User: A tyrosine on a helix of Flavobacterium CsgE, the curli production assembly/transport component, stands out at this binding site, near a short strand and a leucine-rich loop. How does the starting minibinder meet it?

Target: MKEVPEDGLELTGLVFDETKTKFGKDFYDLFYTEYGKINKKANKIVKLTEELTIGRNTKMTIFVDTDMISEFIIKPDEDYLTYMAQESANAVFKHFKNLERQSEQIIRY

Starting binder: NRELARLFIRHARFVRRRGDYEGMVNALLYMVRLIRDPAIRRQARRDLRELVRAFRRDPSDERFDELIDFGRRIIRRYLAQ

Backbone model:
Amino acid sequence: MKEVPEDGLELTGLVFDETKTKFGKDFYDLFYTEYGKINKKANKIVKLTEELTIGRNTKMTIFVDTDMISEFIIKPDEDYLTYMAQESANAVFKHFKNLERQSEQIIRY
Amino acid sequence: NRELARLFIRHARFVRRRGDYEGMVNALLYMVRLIRDPAIRRQARRDLRELVRAFRRDPSDERFDELIDFGRRIIRRYLAQ
């Protein structure tokens, strides 16, 4: 059960798209779907960025705020992109669990 | 903050195509949170709440366009410097 703030507004599931290529955008779409299934309570910003590399390849980087969580080369292969989207969403989820564990070790007032 | 406006518009188009209206609300809330002036931020949050309530009652293209317009105004007026 999700606790709703007083005004009914709660930041959930925001993923910014800084992809540059068609396959990068395809990955963004897949990641957004997988992330939404797993991270319903996340209140941090996820950003997907894509950098051109030497040649015609691009490198996808996934950030949570300023932390780089995942980095890999985009390939024009739907099965590969699907797998990487699932793995990247899992990596972000694990990152959130780690942050929660760190927060519990710090006295909160 | 021209980069933020570009990201917002890309996000708005994406979530509109998918019918993911919660994603639009998330983007707007993020923009409002970036407003530096507390009084302006509070008013913007109240305005957003009203727009979101109207959209949730009537999830039409017109109400979605109002959400887009709100976000563009926030970025232009309070975040673009």
């Amino acid at each position: 059960m999700k606790e709703v703030p007083e005004d009914g507004l709660e930041l959930t599931g925001l993923v910014f798209d800084e992809t540059k290529t068609k396959f990068g955008k395809d990955f963004y779409d897949l990641f957004y779907t997988e992330y939404g299934k797993i991270n319903k309570k996340a209140n941090k910003i996820v950003k997907l960025t894509e950098e051109l590399t030497i040649g015609r390849n691009t490198k996808m980087t996934i950030f949570v705020d300023t932390d780089m969580i995942s980095e890999f080369i985009i390939k024009p292969d739907e099965d590969y992109l699907t797998y990487m989207a699932q793995e990247s969403a899992n990596a972000v989820f694990k990152h959130f669990k780690n942050l929660e564990r760190q927060s519990e070790q710090i006295i909160r007032y | 903050n021209r980069e933020l406006a570009r990201l917002f518009i890309r996000h708005a188009r994406f979530v509109r195509r998918r019918g993911d209206y919660e994603g639009m609300v998330n983007a707007l809330l993020y923009m409002v949170r970036l407003i530096r002036d507390p009084a302006i931020r509070r008013q913007a949050r109240r305005d957003l709440r009203e727009l979101v309530r109207a959209f949730r009652r009537d999830p039409s293209d017109e109400r979605f366009d109002e959400l887009i317009d709100f976000g563009r105004r926030i970025i232009r007026r309070y975040l673009a410097q």

Reply: The structures and binding effects are all computed, from assessments of modelled interfaces, rather than measured. That tyrosine, target Tyr32, touches binder Phe14 and Asp20. The binder's first helix also meets the target's strand, while its second and third helices cover the loop from target Asp7 to Leu14.

User: What happens with asparagine in place of Arg10, glutamine in place of Glu22 and leucine in place of Tyr30 in the binder?

Reply: Predicted binding is reduced, so the starting design remains the incumbent, the best so far and the base for the next candidate. Arg10 forms a salt bridge with target Asp17, and Tyr30 rests against target Leu14 and Ile45; Glu22 has no steady partner. Shorter side chains may miss those contacts, but the candidate cannot be placed reliably.

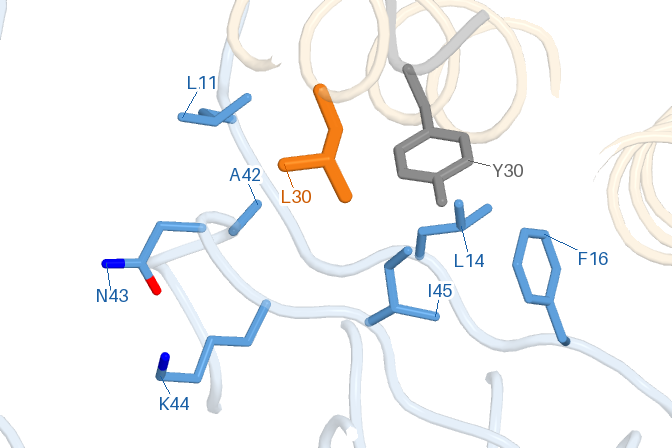
Leucine in place of Tyr30 near target Leu14 and Ile45, with the old side chain gray, the new one orange and target residues blue. In every panel, a dashed line is a polar contact in that particular model; a bond that most other predictions lack is treated as absent in the text.

User: And tryptophan in place of Phe14, asparagine in place of Gly23 and phenylalanine in place of Leu29?

Reply: The modelled interface deteriorates sharply, leaving no dependable pose. In the incumbent, Phe14 lies against target Tyr28, Asp29 and Tyr32, Gly23 grazes that same Tyr32, and Leu29 covers target Leu9 to Leu11. Every substitution adds bulk, so crowding is plausible.

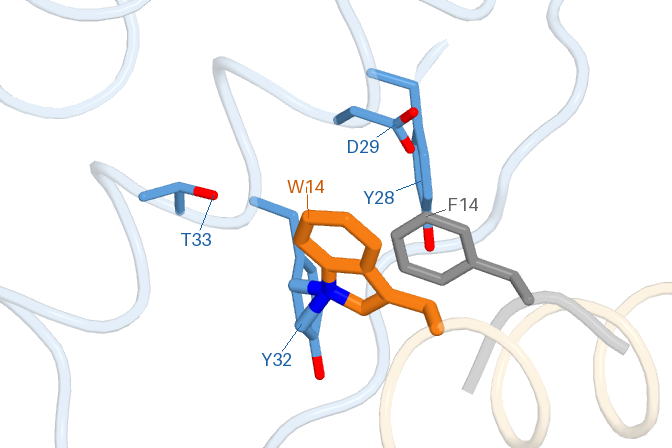
Tryptophan in place of Phe14, beside target Tyr28, Asp29 and Tyr32.

User: What about alanine in place of Arg2, aspartate in place of Asn26 and proline in place of Ala80?

Reply: This is predicted to be helpful and becomes the incumbent. On the second helix, Asn26 hydrogen-bonds to target Thr12 and its backbone; Asp26 keeps those bonds and adds the backbones of target Gly13 and Leu14. A carboxylate probably suits the loop's backbone NH groups. Positions 2 and 80 make no steady target contact, though their contribution cannot be excluded.

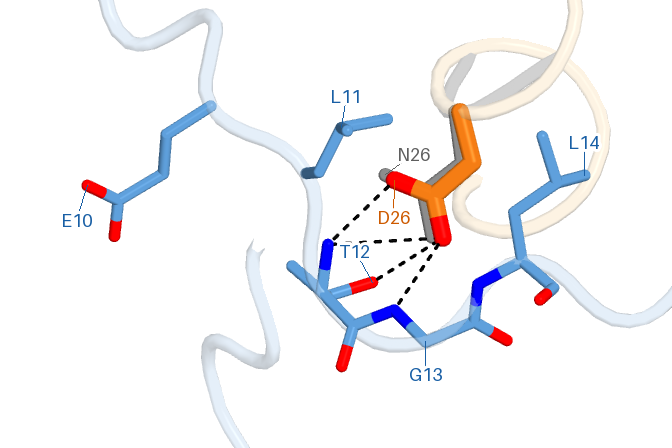
Aspartate in place of Asn26, beside target Thr12, Gly13 and Leu14.

User: How about glutamate in place of Asp20, serine in place of Asp26 and glutamine in place of Tyr30?

Reply: Predicted binding is greatly reduced, and the new contacts are uncertain. Serine may be too short for Asp26's bonding network, glutamine may cover target Leu14, Phe16 and Ile45 poorly, and glutamate could disturb the binder loop's hydrogen bond to target Tyr32.

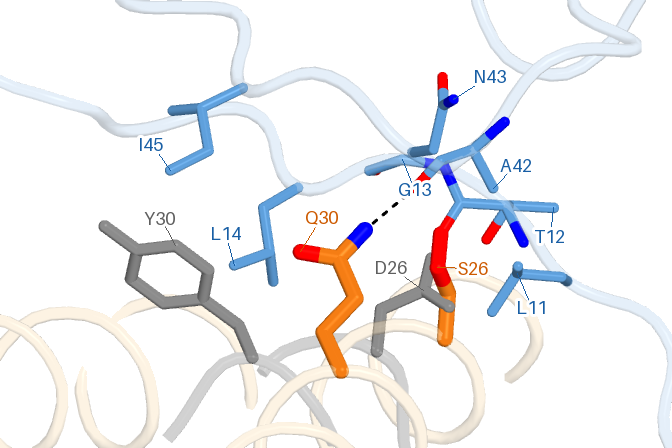
Serine in place of Asp26 and glutamine in place of Tyr30, near target Thr12, Leu14 and Ile45.

User: Histidine in place of Val25, arginine in place of Ala27 and glycine in place of Val52?

Reply: The combination is predicted to be very harmful, with no trustworthy pose. Both valines brush target Leu9, and Ala27 brushes target Leu14. Larger polar groups probably fit these nonpolar margins badly, and glycine may loosen the third helix.

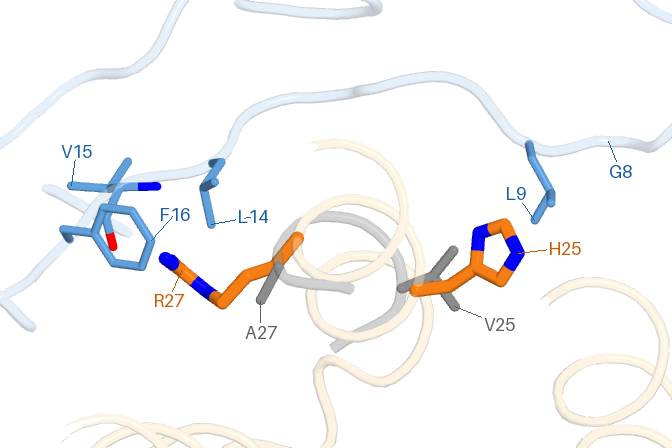
Arginine in place of Ala27 and histidine in place of Val25, overlaid on the incumbent's pose near target Leu9 and Leu14.

User: What of asparagine in place of Leu29, glutamine in place of Arg33 and aspartate in place of Arg45?

Reply: The modelled interface deteriorates severely, and its geometry is unresolved. Leu29 and Arg33 both lean on target Leu11, while Arg45, on the third helix, pairs with target Asp7. The candidate probably loses nonpolar cover and turns a charge attraction into repulsion.

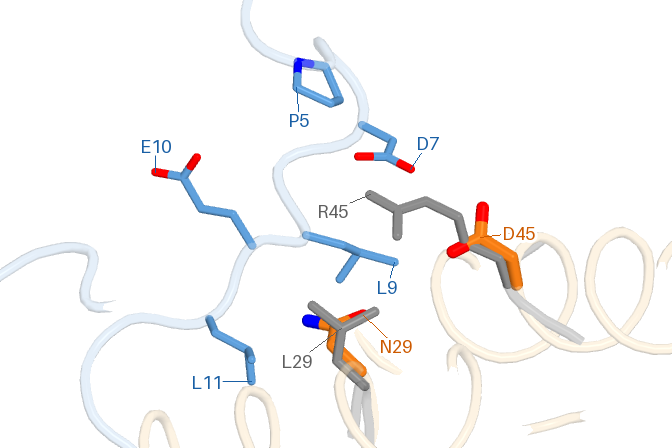
Asparagine in place of Leu29 and aspartate in place of Arg45, overlaid on the incumbent's pose near target Asp7, Leu9 and Leu11.

User: And proline in place of Arg18, leucine in place of Met24 and asparagine in place of Asp26?

Reply: Predicted binding is much reduced, without a reliable placement. Proline removes the charge that pairs with target Asp29 and may distort the first helix, while asparagine presumably gives up Asp26's extra backbone bonds. Met24 has no steady target contact.

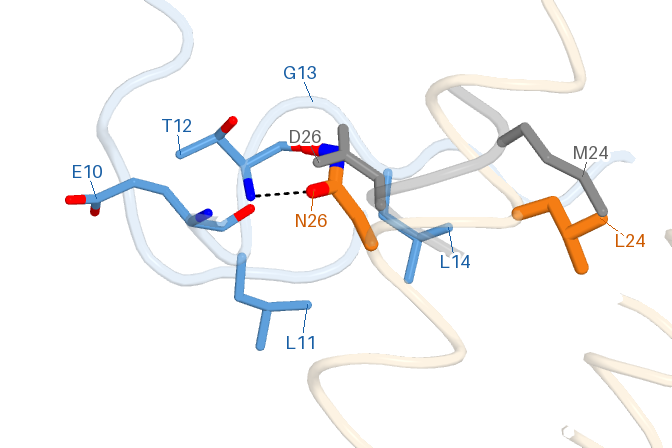
Asparagine in place of Asp26 and leucine in place of Met24, with target Glu10 through Leu14.

User: What about proline in place of Arg10, arginine in place of Glu22, isoleucine in place of Leu29 and tyrosine in place of Arg45?

Reply: This candidate is predicted to be very harmful, and no clear pose emerges. Neither proline nor tyrosine can keep the arginines' salt bridges to target Asp17 and Asp7, and proline may kink the first helix. Effects of the other substitutions, beside the target loop, cannot be separated.

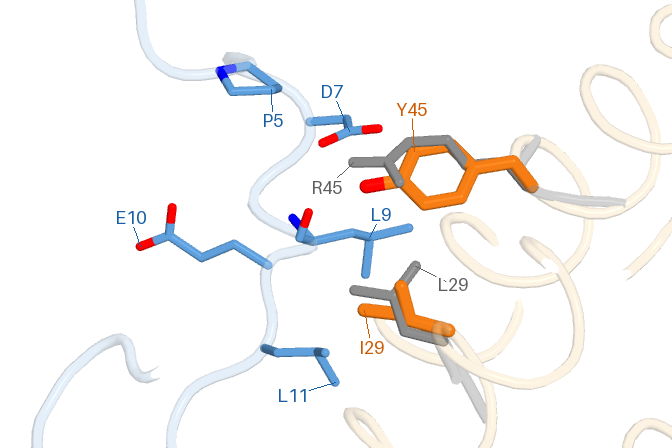
Isoleucine in place of Leu29 and tyrosine in place of Arg45, overlaid on the incumbent's pose near target Asp7, Leu9 and Leu11.

User: Arginine in place of Glu3, lysine in place of Arg18 and methionine in place of Arg33?

Reply: The modelled interface improves, making this the incumbent. Glu3 sits near the like charge of target Glu18; Arg3 forms a salt bridge with it, a plausible gain despite nearby target Lys47. Lys18 still pairs with target Asp29 but loses target Tyr32 and Thr33. Met33 stays against target Leu11, giving up a hydrogen bond to target Asn43.

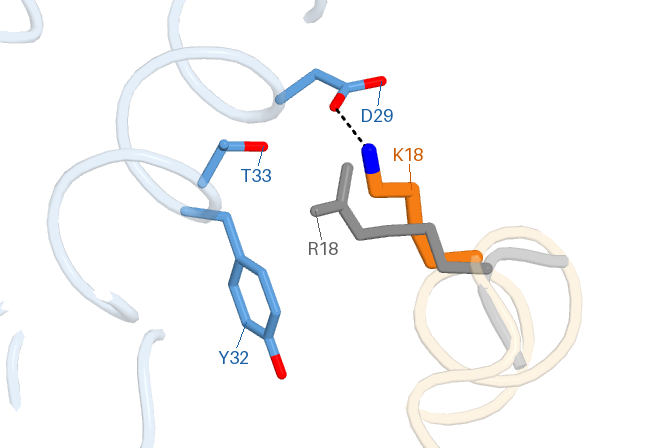
Lysine in place of Arg18, beside target Asp29, Tyr32 and Thr33.

User: How do isoleucine in place of Leu7, phenylalanine in place of Asp20 and tyrosine in place of Val25 fare?

Reply: Predicted binding is greatly reduced, and the placement is doubtful. Phenylalanine cannot make Asp20's hydrogen bond to target Tyr32. Isoleucine may fit target Phe16 and Glu18 less well than leucine, and tyrosine may crowd target Leu9.

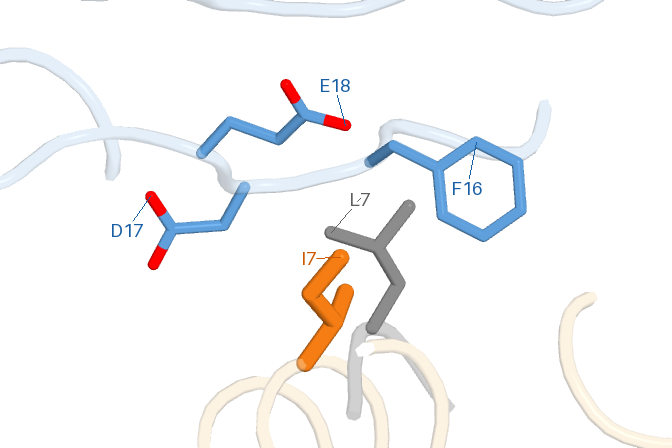
Isoleucine in place of Leu7, beside target Phe16, Asp17 and Glu18.

User: And isoleucine in place of Val25, valine in place of Leu28, leucine in place of Met31 and leucine in place of Phe70?

Reply: These are predicted to be helpful and are carried forward. Ile25 only grazes target Leu9, as valine does, and position 31 loses a faint touch on target Phe16. The others have no steady target partner, so the contacts do not explain the gain.

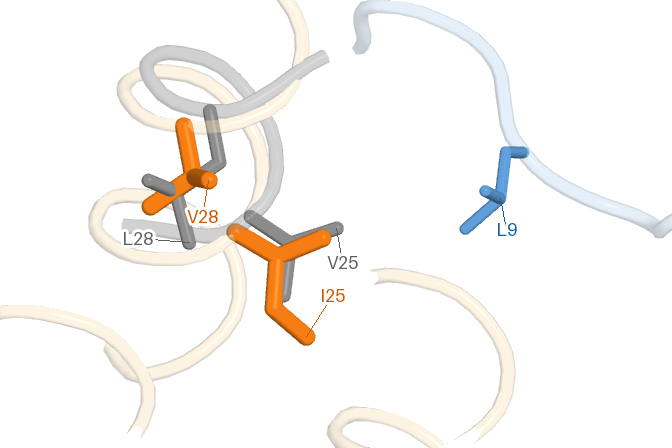
Isoleucine in place of Val25 and valine in place of Leu28, with target Leu9.

User: What about methionine in place of Phe14, isoleucine in place of Ala27, aspartate in place of Arg45 and phenylalanine in place of Leu48?

Reply: The modelled interface deteriorates sharply. Met14 and Phe48 keep their predecessors' partners, and Ile27 settles against target Leu14 and Phe16. However, Asp45 loses target Asp7 and Leu9, and binder His11 loses its bond to the backbone of target Val15. Added nonpolar contact apparently fails to compensate.

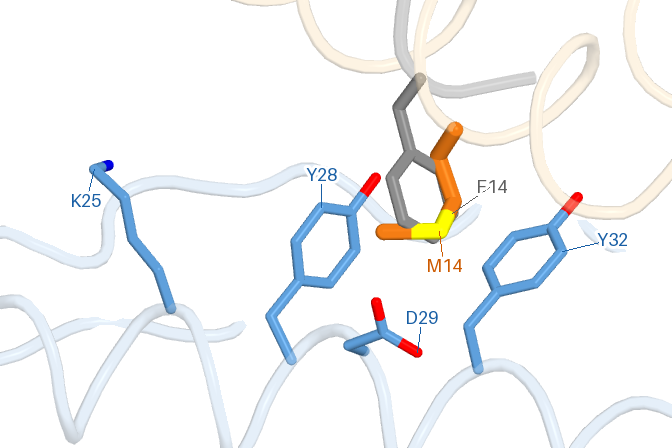
Methionine in place of Phe14, beside target Tyr28, Asp29 and Tyr32.

User: Glutamate in place of Asp26, alanine in place of Leu48 and alanine in place of Pro80?

Reply: Predicted binding is much reduced. Glu26 still bonds to target Thr12 and Gly13 but loses target Leu14, suggesting that length matters as well as charge. Ala48 falls short of target Leu9, binder Leu29 slips off target Leu11, and position 80 remains without a partner.

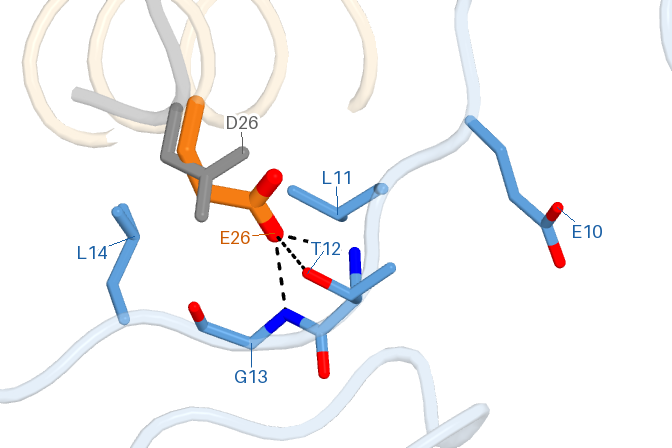
Glutamate in place of Asp26, beside target Thr12, Gly13 and Leu14.

User: How about valine in place of Ile68, arginine in place of Asp69 and leucine in place of Ile75?

Reply: Predicted binding is improved, and this candidate becomes the incumbent. All three sit on the fourth helix, with no steady target contact before or after. The contacts offer no explanation; an effect on the binder's fold or overall charge is possible.

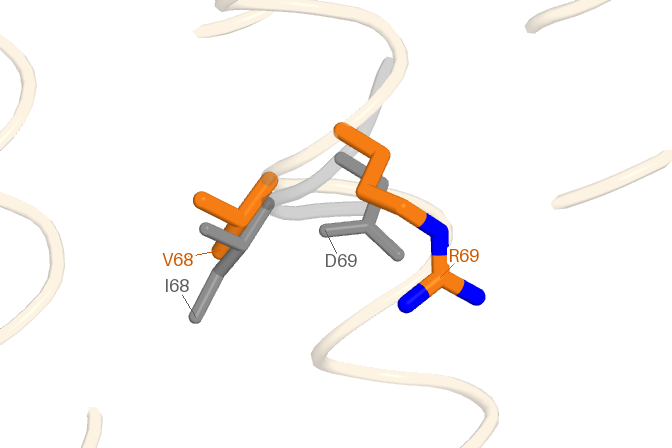
Valine in place of Ile68 and arginine in place of Asp69, with no target residue close enough to draw.

User: And threonine in place of Arg10, phenylalanine in place of His11 and valine in place of Leu48?

Reply: Together they are predicted to be harmful. Thr10 hardly reaches target Asp17, losing the salt bridge and the hydrogen bonds to target Thr19. Phe11 touches target Leu14, Val15 and Tyr32 but lacks histidine's backbone bond. Val48 still meets target Leu9, so the polar losses seem the likelier cause.

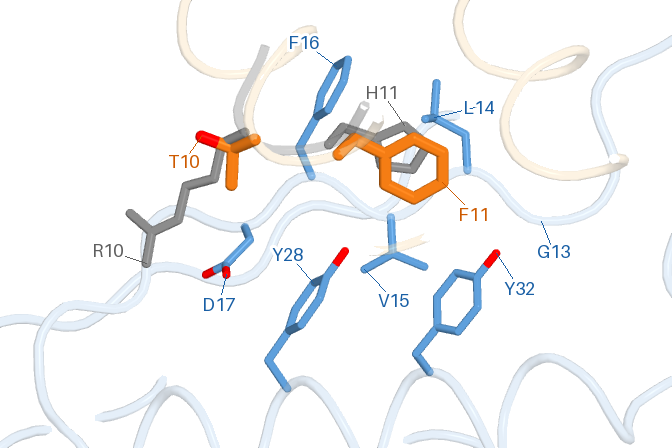
Phenylalanine in place of His11 and threonine in place of Arg10, near target Val15, Asp17 and Tyr32.

User: What of glutamate in place of Leu4, tryptophan in place of Phe14 and isoleucine in place of Met33?

Reply: The modelled interface deteriorates greatly. Trp14 keeps phenylalanine's partners and adds target Lys25, Ile33 stays on target Leu11, and position 4 loses only a glancing contact with target Phe16. That hardly explains the drop. Both candidates with Trp14 fare badly, but neither isolates it.

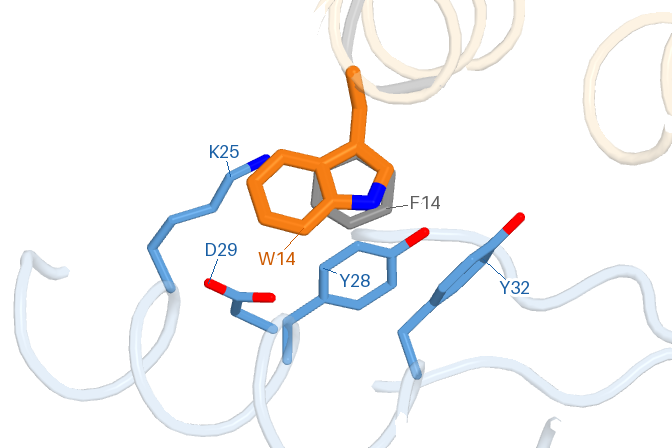
Tryptophan in place of Phe14, beside target Lys25, Tyr28, Asp29 and Tyr32.

User: Tyrosine in place of Arg10, threonine in place of Lys18 and methionine in place of Arg45?

Reply: This set is predicted to be very harmful, leaving the pose unsettled. The original residues pair with target Asp17, Asp29 and Asp7, respectively. Neutral replacements cannot form those salt bridges, which probably anchor separate parts of the site.

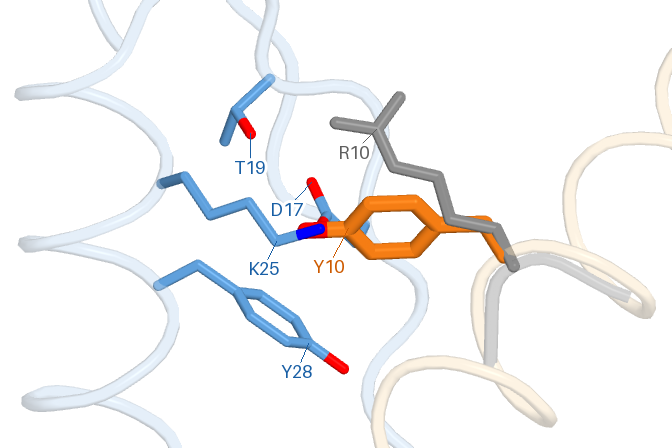
Tyrosine in place of Arg10, overlaid on the incumbent's pose near target Asp17 and Thr19.

User: And tyrosine in place of Leu7, leucine in place of Phe14 and threonine in place of Asp26?

Reply: Predicted binding is sharply reduced. Thr26 keeps the backbone bond to target Thr12 but loses those to target Gly13 and Leu14. Tyr7 bonds to the backbone of target Val15 while binder His11 loses that bond, and Leu14 retains phenylalanine's partners. The thinner network on the loop may contribute.

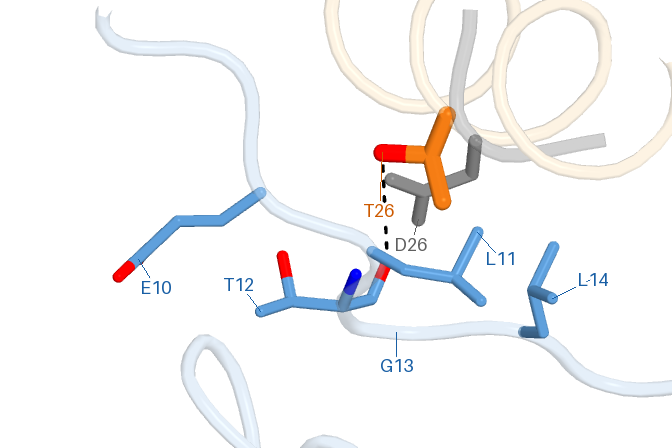
Threonine in place of Asp26, beside target Thr12, Gly13 and Leu14.

User: Which design is best overall?

Reply: The incumbent with the fourth-helix substitutions, whose predicted binding is greatly improved over the start, with a confidently modelled interface. It carries Ala2, Arg3, Lys18, Ile25, Asp26, Val28, Leu31, Met33, Val68, Arg69, Leu70, Leu75 and Pro80.

Final binder: NARLARLFIRHARFVRRKGDYEGMIDAVLYLVMLIRDPAIRRQARRDLRELVRAFRRDPSDERFDELVRLGRRILRRYLPQ

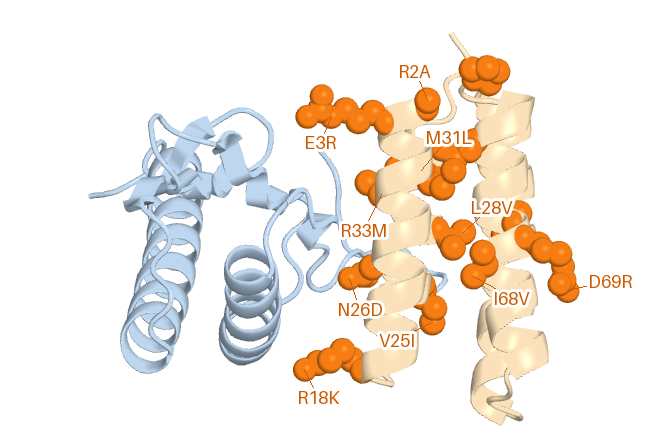
The whole final complex, target pale blue and binder pale orange, with side chains that differ from the start as orange spheres.

User: What does this target want from a binder?

Reply: The predictions favor aspartate at binder position 26, bonding to the backbone of target Thr12 to Leu14. They also favor positive side chains facing the target's acids: binder Arg3, Arg10, Lys18 and Arg45 opposite target Glu18, Asp17, Asp29 and Asp7, respectively.

Binder Leu7, Leu29, Tyr30, Met33 and Leu48 supply nonpolar cover for the target's loop leucines and Phe16. Binder Phe14 and Asp20 offer target Tyr32 a ring and a hydrogen bond, and binder His11 bonds to the target strand.

Because substitutions come in groups, each preference is an inference. Still, the predictions favor avoiding replacements for Asp26, neutral or acidic residues at the salt bridges, proline within the first helix, and much bulkier side chains at binder positions 14, 23, 25 and 27.